Side-chain changes in a minibinder against a VRR-NUC domain-containing protein

A helical protein surface that mixes aromatic, aliphatic and charged side chains poses a twofold problem: a binder must cover the nonpolar groups while leaving the polar ones with water or a suitable partner. Here that surface belonged to a VRR-NUC domain-containing protein from Bacteroidota, and the starting point was a 63-residue minibinder. All structures and binding outcomes were predicted, not measured.

Target sequence: MGYEESKIQQACVMWFRYQYSPLAKLLIAVPNAGKRSTKVISTRNGYKTVCIGGKRAKDEGMVAGVSDLILLTPKKGYGCLCIEMKTEDGDQSKAQKEWQAASEKGGNKYVVVRNYDEFRSEIEDYLGKIDEKMPNFQ

Starting binder: QDSSFEEFMKLMDSIQENGASKKSWKRLRKMYKEFAKNNDAAIAKVFKDIFKDILRKFKLKKQ

Backbone model:
Amino acid sequence: MGYEESKIQQACVMWFRYQYSPLAKLLIAVPNAGKRSTKVISTRNGYKTVCIGGKRAKDEGMVAGVSDLILLTPKKGYGCLCIEMKTEDGDQSKAQKEWQAASEKGGNKYVVVRNYDEFRSEIEDYLGKIDEKMPNFQ
Amino acid sequence: QDSSFEEFMKLMDSIQENGASKKSWKRLRKMYKEFAKNNDAAIAKVFKDIFKDILRKFKLKKQ
Repeated sequence: MGYEESKIQQACVMWFRYQYSPLAKLLIAVPNAGKRSTKVISTRNGYKTVCIGGKRAKDEGMVAGVSDLILLTPKKGYGCLCIEMKTEDGDQSKAQKEWQAASEKGGNKYVVVRNYDEFRSEIEDYLGKIDEKMPNFQ
Repeated sequence: QDSSFEEFMKLMDSIQENGASKKSWKRLRKMYKEFAKNNDAAIAKVFKDIFKDILRKFKLKKQ
């Protein structure tokens, strides 16, 4: 994730935690990309002493292309809302498109947002706008 | 980083529960200026929007 995408995501999360505070723990960031690891020494069914970060992470269930954020609240017939953050010029990778297809087939909603205003719109569409008479969401 | 955001959210919660005071407004304004000074424009915009929303809600609770 680039610097601009990271800052847009941080702004979006800050707004979400302010506006939908009772749900703050359900909007989760998914770390992507395995880290470079040292040399691999492994035994079958015994130990993985050291692995390249990508391989061990995949063996532990990491999946390439997962959206940057997942809101773990079922709504509108979907299981959850998956949110991919992109800059105005950014495109989804092949892994991201494949994961999008899998997530949608699995019954989830997937959106691509490029700025704070789009993020807010997608959240309000999914969860409904906050009534001014319900401050506990803050 | 984390402490600043947590402090902001705690101040927010206090204002929502107890209303704002002159002291709490000064503290919130100082935090807003610090965030705007040290953060990307996107973060500053969201913080500004949150700050304005708090000001509006506070005025509605002043009675």

The starting binder could not be placed reliably on the target. It served as the working design until a variant improved on it. All changes refer to binder residues.

The F5→Y + I50→S + R56→V design was predicted to bind less tightly than the working design. It added a hydroxyl in helix 1 and removed a hydrophobic side chain and a positive charge from helix 3. Neither design had a dependable pose, so contacts could not explain the loss.

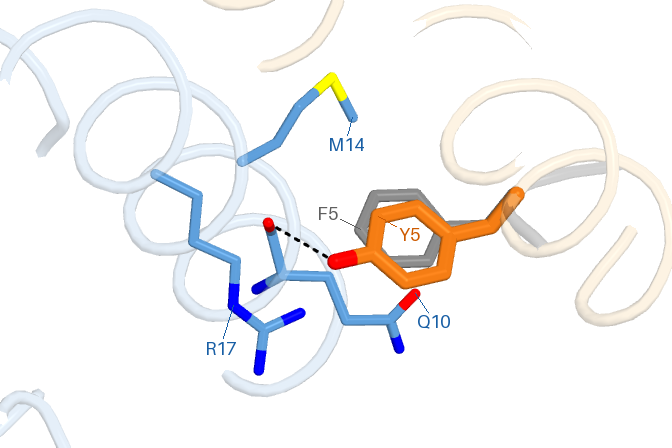
F5→Y near target Q10, M14 and R17, with the old binder overlaid on the new pose (old side chain gray, new orange, target residues blue). Dashes in these pictures mark polar contacts in a single prediction; the text counts only contacts that most of the models share.

In modelled binding, I50→V was neither a gain nor a loss. The valine, one carbon smaller, rested against target A11, M14, W15 and Y116. This placed helix 3 on a largely nonpolar patch, but with no overall advantage the isoleucine stayed.

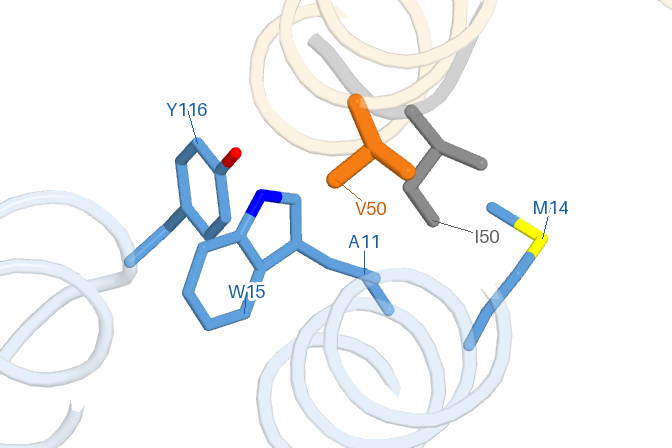
I50→V with target A11, M14, W15 and Y116, the old binder overlaid on the new pose.

For V46→L + I50→R, the prediction was, in a word, worse. The binding geometry was unresolved. A charged arginine might suit the patch beside binder position 50 poorly, although its effect was not separated from the leucine's.

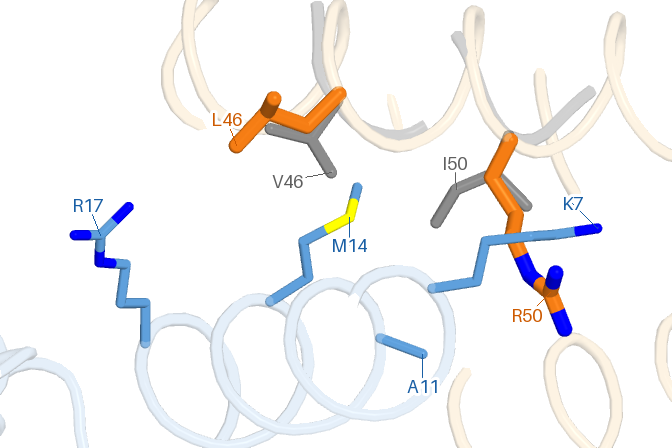
V46→L + I50→R with target K7, A11, M14 and R17, the old binder overlaid on the new pose.

Built from the same working design, S14→D was computed to be neither stronger nor weaker. The added negative charge in helix 1 left the binder's placement uncertain.

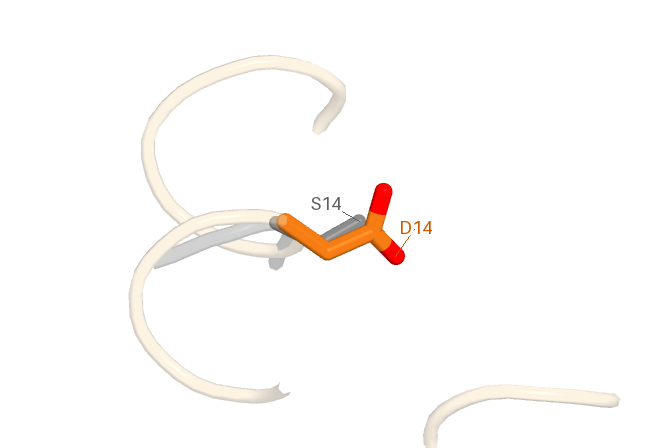
S14→D, the old binder overlaid on the new pose, with no target residue near enough to draw.

The S4→I + I43→L design was predicted to bind about as tightly as the working design. Neither a more hydrophobic start to helix 1 nor shifted side-chain branching in helix 3 brought this design to a defined pose.

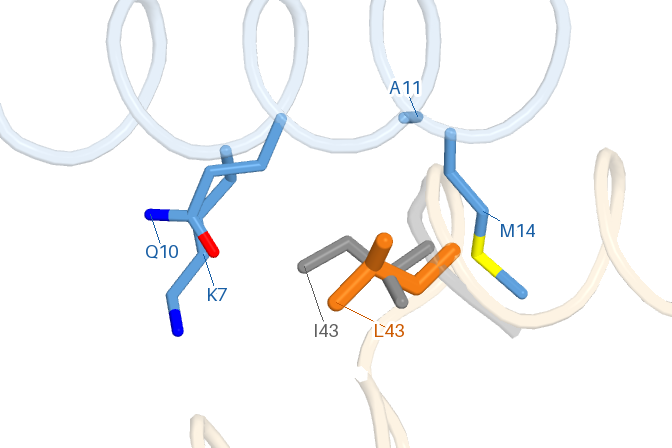
I43→L with target K7, Q10, A11 and M14.

In predicted binding, V46→G was a step backward. No trustworthy contacts were available, but glycine removes nonpolar surface and tends to destabilize helices, and either effect could have mattered in helix 3.

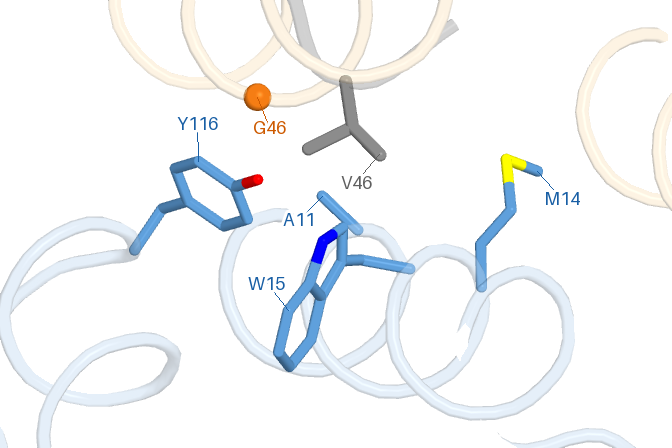
V46→G with target A11, M14, W15 and Y116.

The computed verdict on F5→Y + I50→W + I54→V was worse. Tryptophan added considerable bulk to helix 3, while valine removed a little one turn away. Without a reliable complex, the cause remained open.

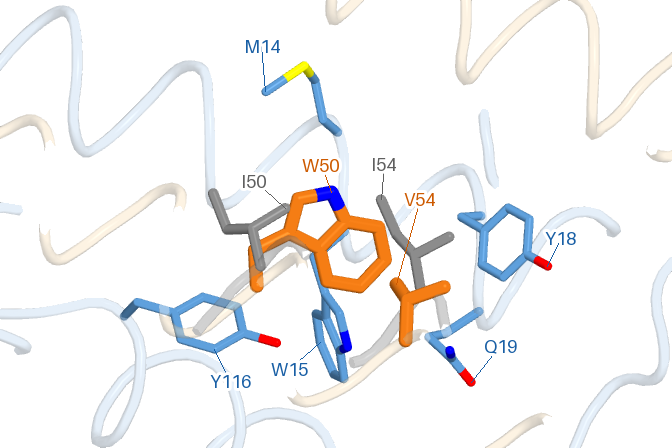
I50→W + I54→V with target M14, W15, Y18, Q19 and Y116, the old binder overlaid on the new pose.

Made from the working design, V46→M + I54→Y was the weaker predicted binder. Two compact, branched residues in helix 3 gave way to a flexible chain and an aromatic ring, but placement was too uncertain to show whether either fitted poorly.

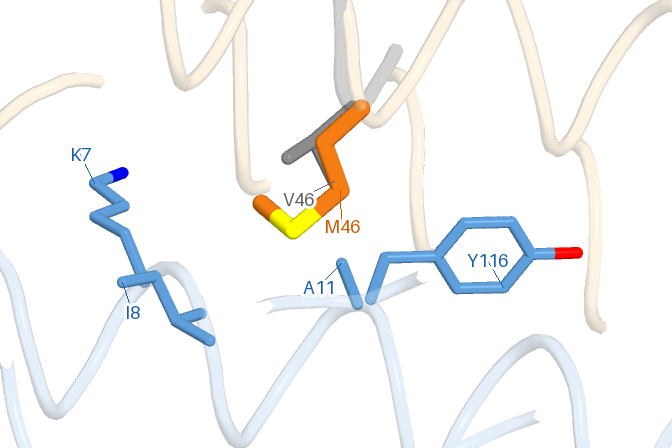
V46→M with target K7, I8, A11 and Y116, the old binder overlaid on the new pose.

The R56→I design was expected to bind about as tightly as the working design. Removing this charge from helix 3 did not settle the pose, and the starting sequence remained in use.

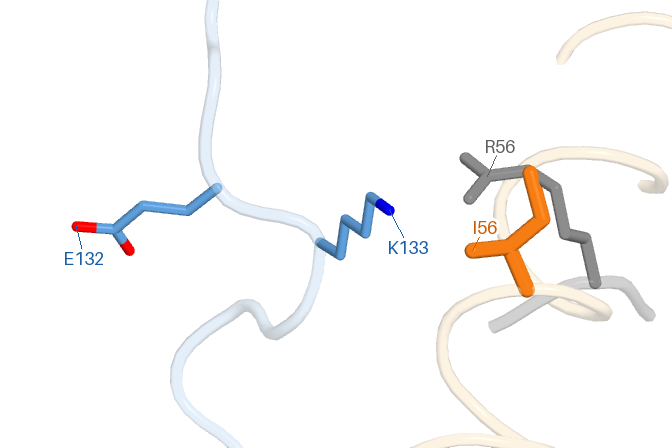
R56→I with target E132 and K133.

In predicted binding, M12→L + D53→N was a large improvement. A defined interface appeared, with two binder helices meeting at target Y18. From helix 1, L12 lay against target M14 and Y18 and hydrogen-bonded to that tyrosine through its backbone. From helix 3, N53 also packed against target Y18 and formed hydrogen bonds to its backbone and to target Q19.

Asparagine can donate side-chain hydrogen bonds, which ionized aspartate cannot, and it is less costly to shield from water. Leucine offers a less flexible hydrophobic surface than methionine. Either could have driven the gain, and both entered the working design.

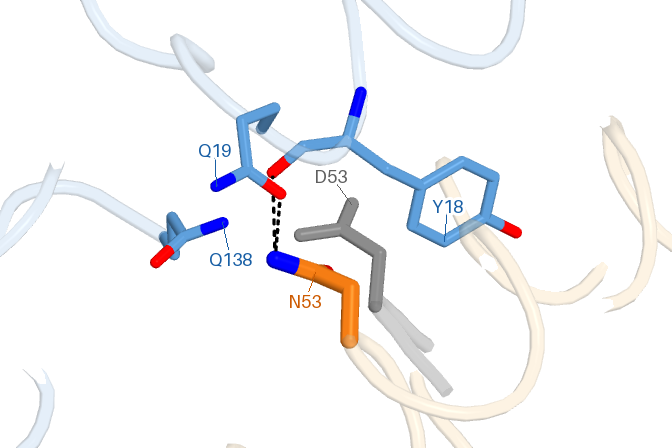
D53→N with target Y18, Q19 and Q138, the old binder overlaid on the new pose.

For V46→I, the prediction was, in a word, better. Valine had touched target A11 and Y116; isoleucine kept both and reached target C12. Its extra carbon probably filled spare room while preserving the branched shape, consistent with the earlier loss on removing this side chain. Leucine and methionine had been tried here only alongside other changes, before the interface was defined. I46 was carried forward.

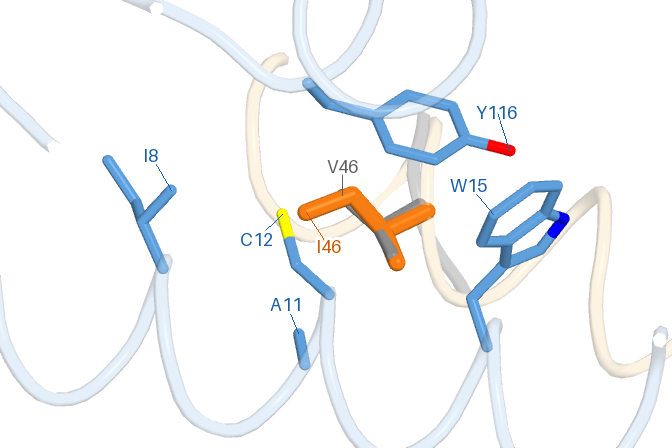
V46→I with target I8, A11, C12, W15 and Y116.

Built on that design, I15→M + Q16→L was the stronger predicted binder. In helix 1, I15 had packed against target Y18, which M15 only grazed. L16 gave up the glutamine's hydrogen bond to the target R17 backbone, but retained packing with target R17 and Y18 and its own backbone hydrogen bond to the tyrosine. The contacts alone did not explain the gain, though leucine may better suit the aromatic ring and the arginine's aliphatic stem. Both changes were kept.

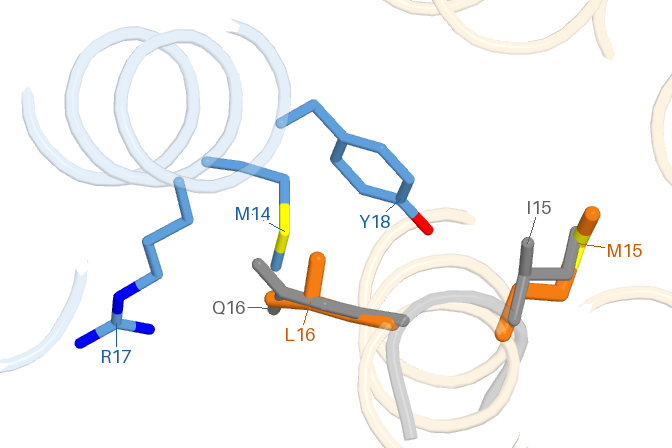
I15→M + Q16→L with target M14, R17 and Y18.

The F5→Y + A42→G + R56→S design was predicted to bind far less tightly than the working design. Binder F5 had lain against target K7 and Q10; tyrosine kept the lysine contact and hydrogen-bonded to its backbone, but lost the glutamine. Binder R56 had packed and formed a salt bridge with target E132, whereas serine merely brushed target P135. Binder position 42 had no stable contact either way, although glycine may have loosened helix 3.

Elsewhere, binder I46 lost target C12, and binder D2 gained a hydrogen bond to target Y3. The new hydrogen bonds evidently did not offset the losses, and no single change could be blamed. The design was set aside.

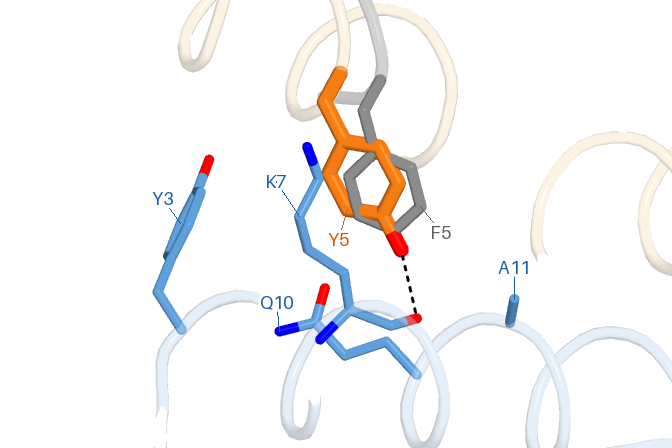
F5→Y with target Y3, K7, Q10 and A11.

In modelled binding, A42→E + I43→L + K61→V was an improvement. Where alanine had made no lasting contact, E42 packed against target I8, N115 and Y116 and hydrogen-bonded to the Y116 backbone. Binder L43 kept the isoleucine's contacts with target K7 and I8, and loop position 61 still had no steady partner. Binder F47 gained target A11, while binder R56 lost its packing with target E132 and binder K57 its hydrogen bond to the target Y18 backbone.

Glutamate, with a nonpolar stem and a hydrogen-bond acceptor at its tip, was the most plausible contributor, but it was never tested alone. All three changes were carried forward.

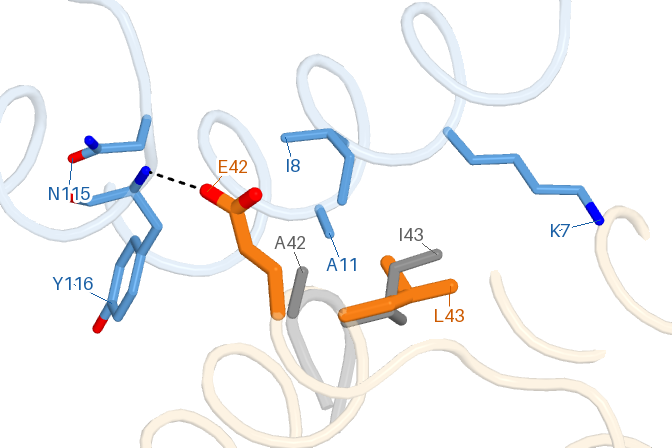
A42→E + I43→L with target K7, I8, A11, N115 and Y116.

The computed effect of D40→N + I54→V was neutral. Binder loop residue 40 went from skimming target I8 to skimming E4 as well, and V54 preserved the isoleucine's contact with target Y18. That tyrosine gained packing from binder K57 and lost it from binder N53, perhaps an even exchange. Neither change was kept.

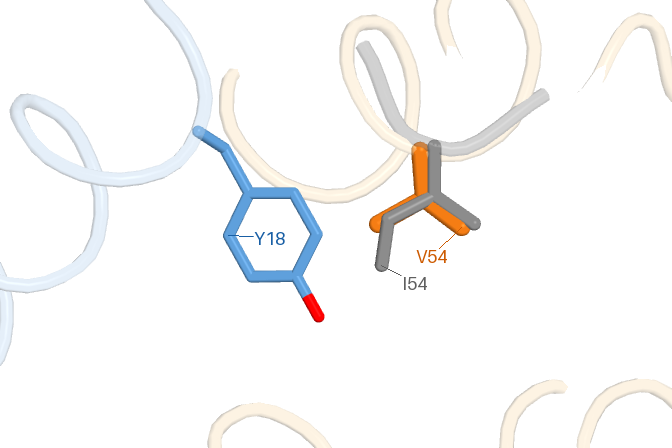
I54→V with target Y18.

Derived from the same working design, E6→D + Y32→F was predicted to be neither stronger nor weaker. These conservative changes in helices 1 and 2 had no persistent target contact before or after, which probably explained the result. They were not retained.

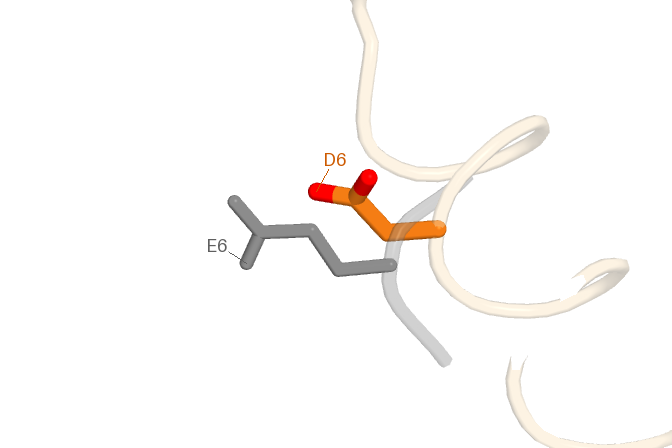
E6→D, with no target residue near enough to draw.

The best design overall carried M12→L + I15→M + Q16→L + A42→E + I43→L + V46→I + D53→N + K61→V. Its predicted binding was far better than the starting binder's, and its interface was modelled with confidence.

Final binder: QDSSFEEFMKLLDSMLENGASKKSWKRLRKMYKEFAKNNDAELAKIFKDIFKNILRKFKLVKQ

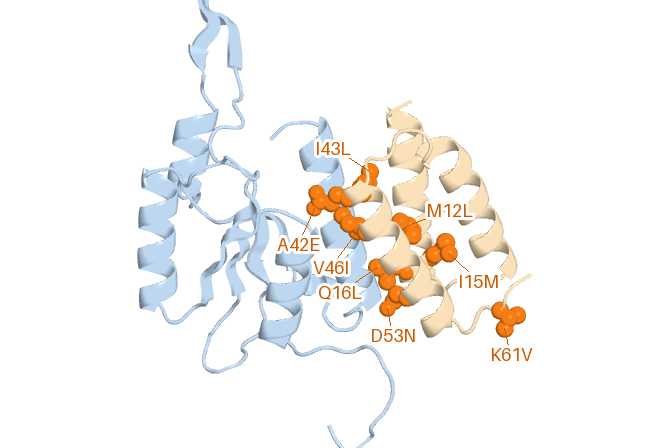
The final complex, with the target pale blue, the binder pale orange and side chains that differ from the start as orange spheres.

The predictions favored a binder that surrounded target Y18 with aliphatic side chains at positions 12, 16, 50 and 54, and with a neutral amide at 53 to hydrogen-bond to the target Y18 backbone and Q19. They also favored hydrophobic residues along helix 3: L43 against target K7 and I8, I46 against target I8, A11, C12 and Y116, F47 against target A11, and I50 against target M14 and W15. In helix 1, F5 and M9 covered target K7, Q10 and M14. Only the gain from I46 was isolated as a single change.

Polar partners completed the favored interface. Binder E42 hydrogen-bonded to the target Y116 backbone and binder K57 to target S21, while binder D2, D13, K45 and D49 formed salt bridges with target K7, R17, D117 and R120, respectively. The predictions argued against glycine at binder position 46. More tentatively, because these changes appeared only in combinations, they disfavored serine, arginine or tryptophan at 50, tyrosine at 5 or 54, and glycine at 42 together with serine at 56.